# Tuning a nanobody against an XRE-family regulator

The target is a bacterial transcriptional regulator of the XRE family, a group of helix-turn-helix DNA-binding proteins. The site spans its N-terminal loop, the helix that follows, and a largely helical region later in the chain.

Target sequence: MRMHNPPHPGEVLKSLCLEPLGLSVTEAAEALGVSRKTLSSILNGRAGISPEMAIRLSMAFGTSAESWLNQQSMFDLWQAERRGPKPRVRRFKPTHREPNNGLEPTH

Starting nanobody: EVQLVESGGGLVQPGGSLRLSCAASGFTFSQIPMSWVRQAPGKGLEWVADILLNNDATYYVDSVKGRFTISRDNAKKSLYLQMNSLRAEDTAVYYCARHTLQSFLNGEAYHRGQGTLVTVSS

The two are predicted to dock like this:
Amino acid sequence: MRMHNPPHPGEVLKSLCLEPLGLSVTEAAEALGVSRKTLSSILNGRAGISPEMAIRLSMAFGTSAESWLNQQSMFDLWQAERRGPKPRVRRFKPTHREPNNGLEPTH
Amino acid sequence: EVQLVESGGGLVQPGGSLRLSCAASGFTFSQIPMSWVRQAPGKGLEWVADILLNNDATYYVDSVKGRFTISRDNAKKSLYLQMNSLRAEDTAVYYCARHTLQSFLNGEAYHRGQGTLVTVSS
């Protein structure tokens, strides 16, 4: 079950990866093969994790790349759901047949 | 061997306060993000709060924000949950949980203790 207010992936990177290893932003950017500006934008929460960055992070820190993208998606979804009123969206109906009674077999 | 032992639960009136503690052993506590999760009777697990590696990086479910404070003391290998302005809906078994980097990114708790019961009732 996922926390409703997930941290931005940049905060996870800063707090769980860079700080424990004593890495400066400059050192980490160099090791990741990205500009300091690119990395700093992520750490400050101004930019998200791209697929390319997720791959670099997975290689550097021994995770899957997918996990970084999942964290980004959960953060973005939480922020979107908290931001302003819900959009007005019409539900498409499935087929024109009624469901097979109101109860499905429990299993 | 990893052990997490929760304590501090009990019976309290609505509006009251409790402080939960979690004693950790068998891993490098200071390098591991931690959580409190809870399970109300007949319900699934709910995440309550996360803390990364220090007390400046804390996160809460909306229903407890402003009332609960997660904290850690890395020297004592201890995690805490200060619960104020308690409500009947806060009644649950509260669990201390630890993560790995991978489990945290996946939104999964890696290990949890046996829990401590909090009952909020008049």

Residues are numbered sequentially along each chain, without an antibody numbering scheme. All structures and binding outcomes here are computed, and none comes from an experiment.

## 1. G107Y

Binder G107, in CDR3, only grazes target R2. What happens with a tyrosine there?

The mutant ranks far worse than the starting design and has no reliable bound pose. There may be no room for a ring, or the loop may need glycine's flexibility.

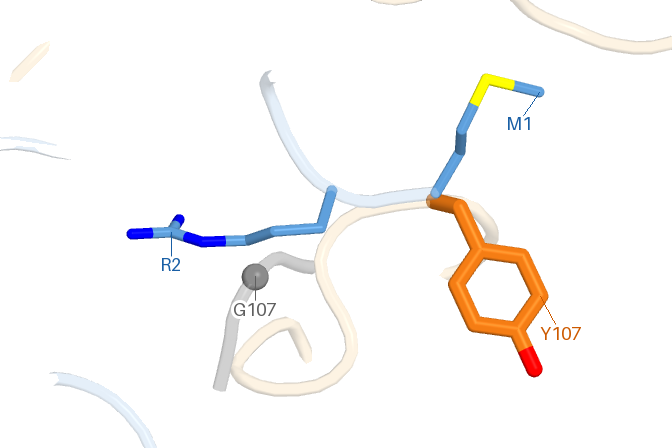
G107Y laid onto the earlier design's pose, with the old residue gray, the new one orange, and target M1 and R2 blue. Here and below, any dashes link polar atoms that lie close in one sampled model; the text goes by what most predictions agree on, which may be fewer bonds.

## 2. Q102E

In CDR3, Q102 hydrogen-bonds to target S64 and S67, and to the backbone of S64. How does glutamate compare?

Predicted affinity is higher, making this the best design so far. E102 keeps the same partners, and its charged carboxylate may simply accept their hydrogen bonds more strongly.

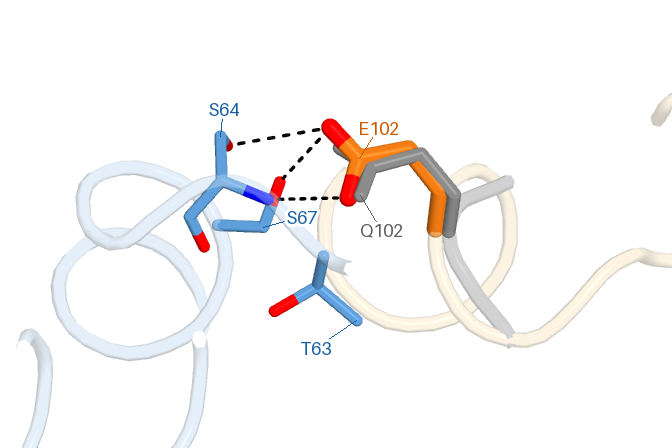
Q102E beside target T63, S64 and S67.

## 3. G107I

Binder G107 now brushes target M1, R2 and M74. Does isoleucine suit the two methionines?

By the model, this mutant is far less likely to bind, and it cannot be placed with confidence. Two different bulky residues now fare alike, suggesting tight space or a backbone shape that needs glycine.

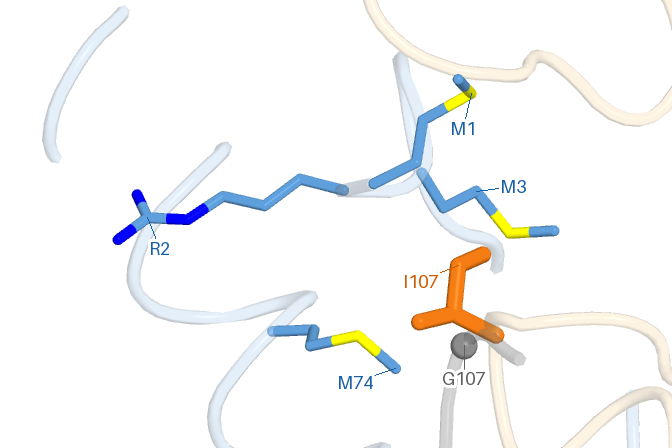
G107I with target M1, R2, M3 and M74.

## 4. D50I and F104Y

D50 in CDR2 rests against target M3, while F104 in CDR3 covers target M3, P7, V12 and L16. What if the first becomes isoleucine and the second tyrosine?

The pair is predicted to be severely damaging, and no convincing complex emerges. Burying a hydroxyl in a nonpolar patch could be costly, though losing the aspartate may also matter.

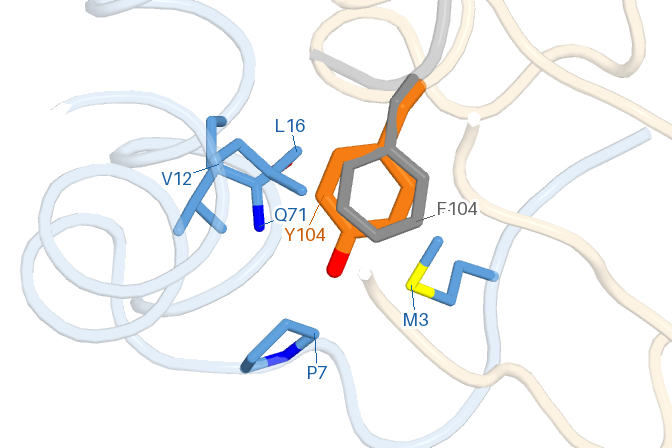
F104Y among target M3, P7, V12, L16 and Q71.

## 5. L52G and N106T

L52 in CDR2 lies against target S15 and L16, and N106 in CDR3 hydrogen-bonds to target S67 and N70. How do glycine and threonine fare in their places?

They rank far worse, leaving the pose uncertain. Glycine removes a packing surface and threonine may not reach asparagine's partners, so either could be responsible.

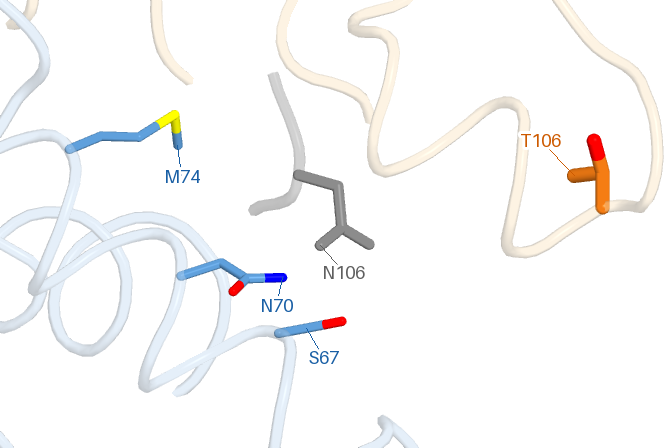
N106T laid onto the earlier pose, near target S67, N70 and M74.

## 6. L105I

L105 in CDR3 nestles against target S67, W68 and Q71. Does switching to its isomer matter?

The mutant is expected to be a much weaker binder, with no dependable pose. Isoleucine is similarly hydrophobic but branches nearer the backbone, so shape probably matters here.

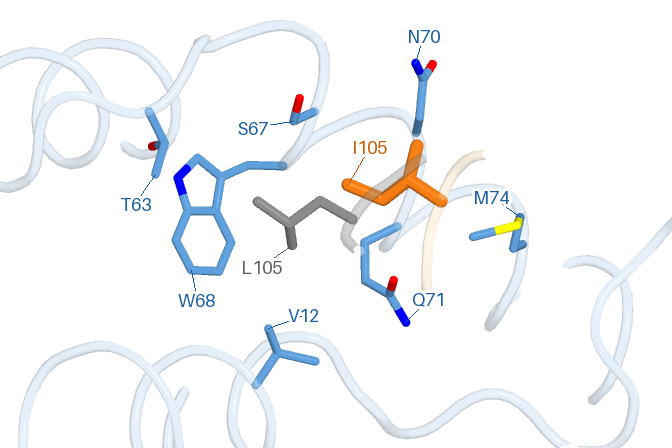
L105I with target V12, T63, S67, W68 and Q71.

## 7. S30D and L52F

S30 in CDR1 has no lasting target contact, whereas binder L52 meets target S15 and L16. What comes of aspartate at 30 and phenylalanine at 52?

Predicted affinity is far lower, and the binding mode is unresolved. The ring may crowd the target helix, although this mutant does not separate the two mutations.

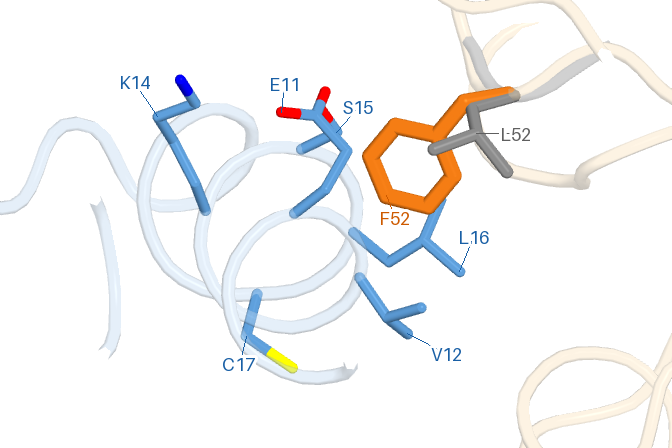
L52F laid onto the earlier pose, near target V12, S15 and L16.

## 8. S30D and A57K

Binder S30 has no steady partner, and A57 in CDR2 just reaches target E11. What if S30D comes with a lysine at 57?

This mutant ranks far better and becomes the best design so far. K57 lies along target E11 and forms a salt bridge with it, a plausible source of the gain, while D30 remains unengaged. Binder W47 loses its contact with target R2, as does binder L52 with target S15.

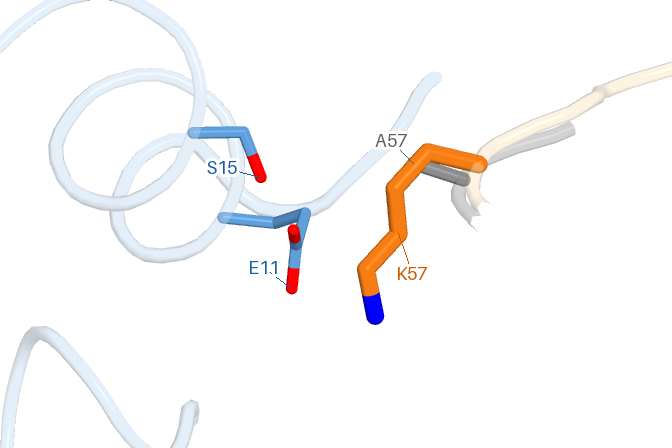
A57K beside target E11 and S15.

## 9. I32S and A109I

Neither I32 in CDR1 nor A109 in CDR3 touches the target consistently. Do serine at 32 and isoleucine at 109 change anything?

Together they are predicted to be advantageous, and both are carried forward. Binder I109 and framework L45 now contact target M1, and binder E102 adds packing against target T63. Enclosing the methionine in nonpolar side chains may help, but I32S could also contribute.

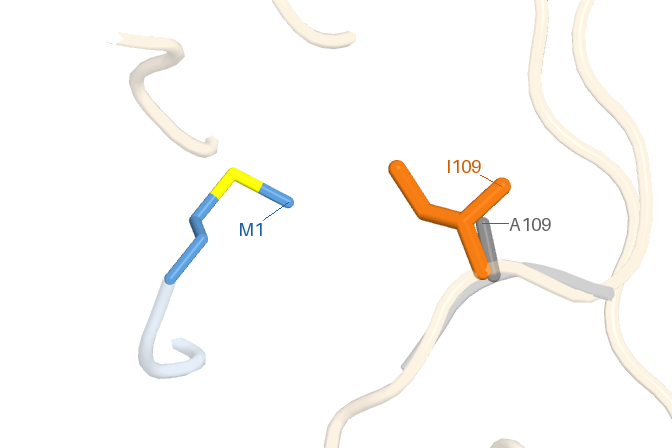
A109I next to target M1.

## 10. P33L and L52H

P33 in CDR1 and L52 in CDR2 both press on target L16. How do leucine at 33 and histidine at 52 compare?

The mutant is expected to bind far more weakly than the best design so far. L33 still meets target L16, but H52 shifts to target P20. Binder E102 loses target T63, and binder L105 loses a backbone hydrogen bond to target Q71, suggesting that the disturbance spreads to CDR3.

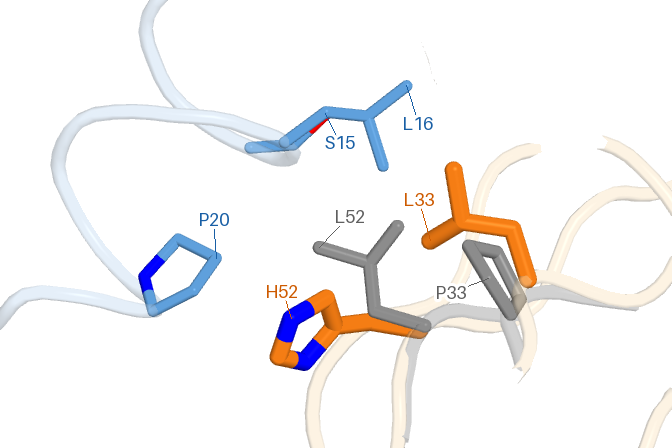
P33L and L52H with target S15, L16 and P20, the old binder laid onto the new pose.

## 11. D30S

Binder D30 makes no regular contact with the target. What does restoring serine do?

The mutation is predicted to be tolerated, ranking about the same, and the best design so far keeps D30. S30 finds no partner either. This points to A57K as the source of the gain in mutant 8, and to L52F as the problem in mutant 7.

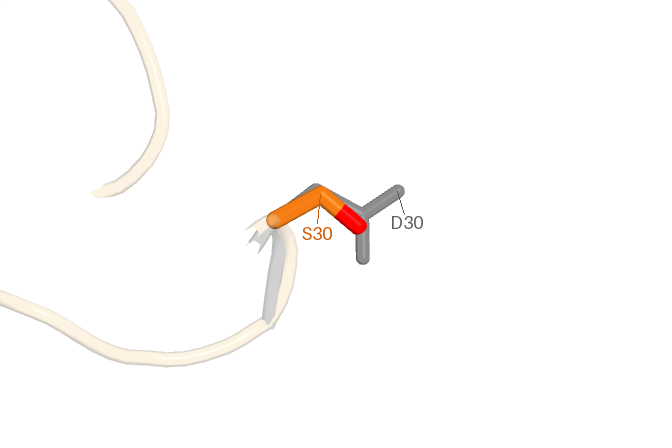
D30S, with no target residue near enough to draw.

## 12. Y59P

Y59 in CDR2 leans on target P7. What follows if it becomes proline?

Predicted affinity is lower. P59 contacts target N5 instead, and the binder loses both K57's salt bridge to target E11 and L105's backbone bond to target Q71. Proline lacks the aromatic face and may distort the strand that positions K57.

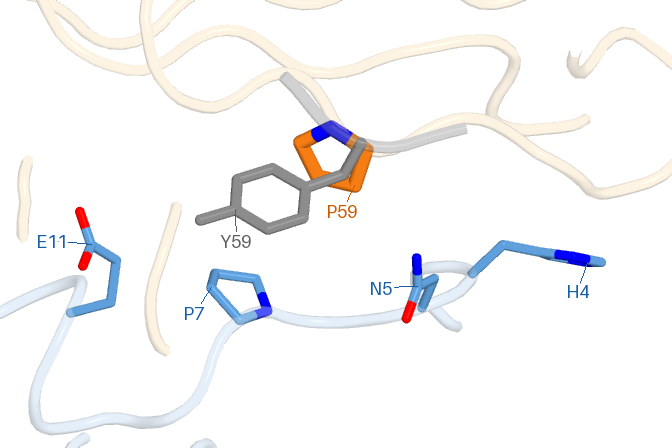
Y59P with target H4, N5, P7 and E11.

## 13. N54H and L105F

N54 in CDR2 has no stable contact, while binder L105 touches target V12, T63, S67, W68 and Q71. How do histidine at 54 and phenylalanine at 105 fare?

The model makes binding far less likely. H54 only skims target E19. F105 keeps most neighbours but loses target T63 and the backbone bond to Q71, while binder L101 and E102 lose target C17 and T63, respectively. The ring may displace CDR3, consistent with the shape sensitivity suggested by L105I, though H54 may share the blame.

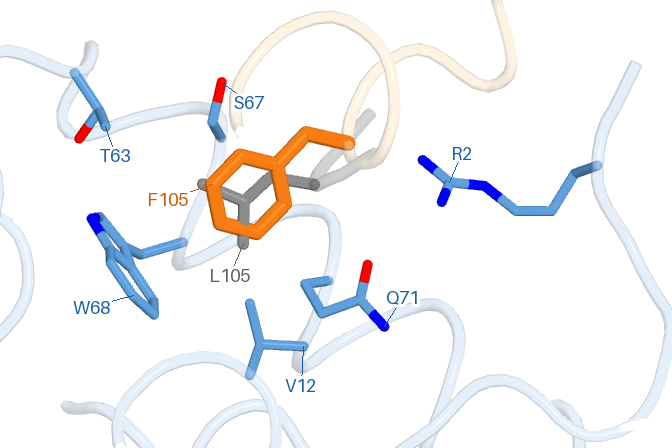
L105F among target V12, T63, S67, W68 and Q71.

## 14. L101F and N106L

In CDR3, L101 sits against target L16, C17 and T63, and N106 hydrogen-bonds to target S67 and N70. What is the effect of phenylalanine at 101 with leucine at 106?

The mutant ranks worse. F101 adds target W68, and the backbones of binder L105 and L106 bond to target N70. However, asparagine's side-chain hydrogen bonds disappear, binder L105 leaves target V12, and binder E102 leaves target T63. The new contacts apparently do not repay these losses.

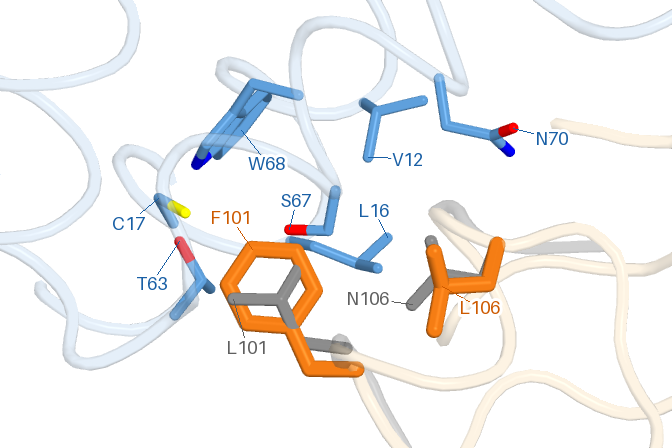
L101F and N106L with target L16, C17, T63, S67, W68 and N70.

## 15. P33G

Binder P33 rests its ring on target L16. How does flexible glycine do there?

It is predicted to be highly damaging. G33 has no steady contact, and although binder F104 picks up target L16, the binder loses L105's backbone bond to target Q71 and N106's packing against target S67. Proline probably supplies both a nonpolar surface and rigidity.

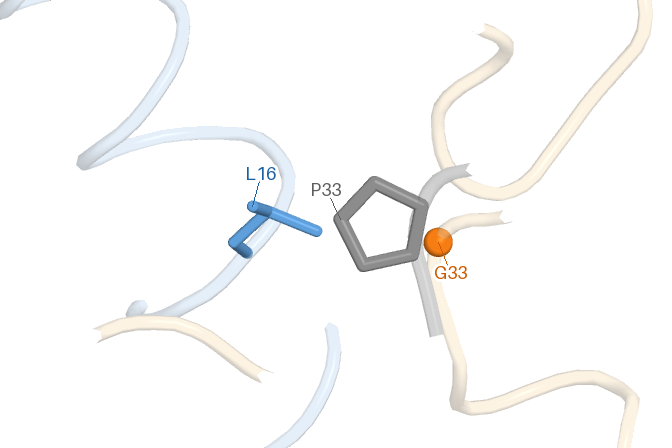
P33G beside target L16.

## 16. L101V and F104D

Binder L101 contacts target L16, C17 and T63, and binder F104 contacts target M3, P7 and V12. What happens with valine at 101 and aspartate at 104?

A much weaker binder is expected, and no trustworthy pose is found. Aspartate would bring a charge into a nonpolar patch, and valine may fall short of leucine's partners. Their effects cannot be separated here.

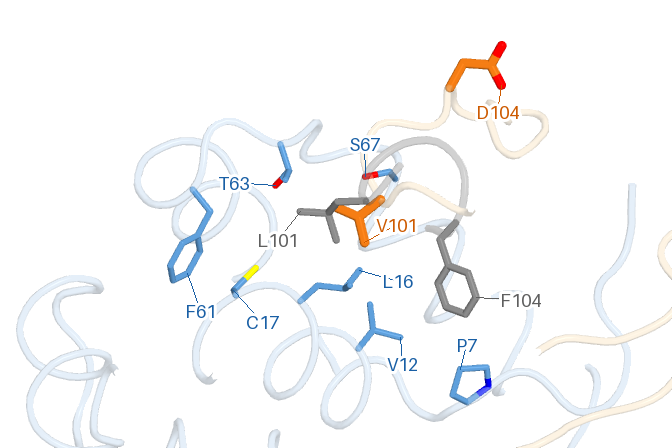
L101V and F104D with target P7, V12, L16, C17 and T63.

## The best design and what the target wants

Mutant 9 is the best overall. It carries S30D, I32S, A57K, Q102E and A109I, and ranks far better than the start.

Final sequence: EVQLVESGGGLVQPGGSLRLSCAASGFTFDQSPMSWVRQAPGKGLEWVADILLNNDKTYYVDSVKGRFTISRDNAKKSLYLQMNSLRAEDTAVYYCARHTLESFLNGEIYHRGQGTLVTVSS

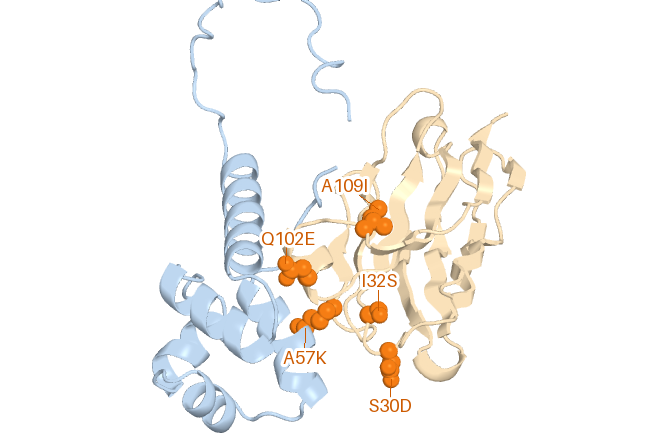
The final complex, with the target pale blue, the binder pale orange, and side chains that differ from the start as orange spheres.

The predictions favor a closely fitted nonpolar core. Binder P33, L52, L53 and L101 surround target L16, binder F104 covers target M3, P7 and V12, and binder L105 fits beside target W68. Single mutations support proline at 33 and leucine at 105, while the evidence for 52, 101 and 104 comes only from paired mutations.

Around that core, they favor matched polar groups on the binder: glutamate at 102 for target S64 and S67, lysine at 57 for target E11, and probably asparagine at 106 for target S67 and N70. Tyrosine at 59 suits target P7, and isoleucine at 109 may help cover target M1. Binder position 30 accepts serine or aspartate.

They argue against bulk at binder position 107 and proline at 59 and, less directly, against resizing the core side chains or making them polar.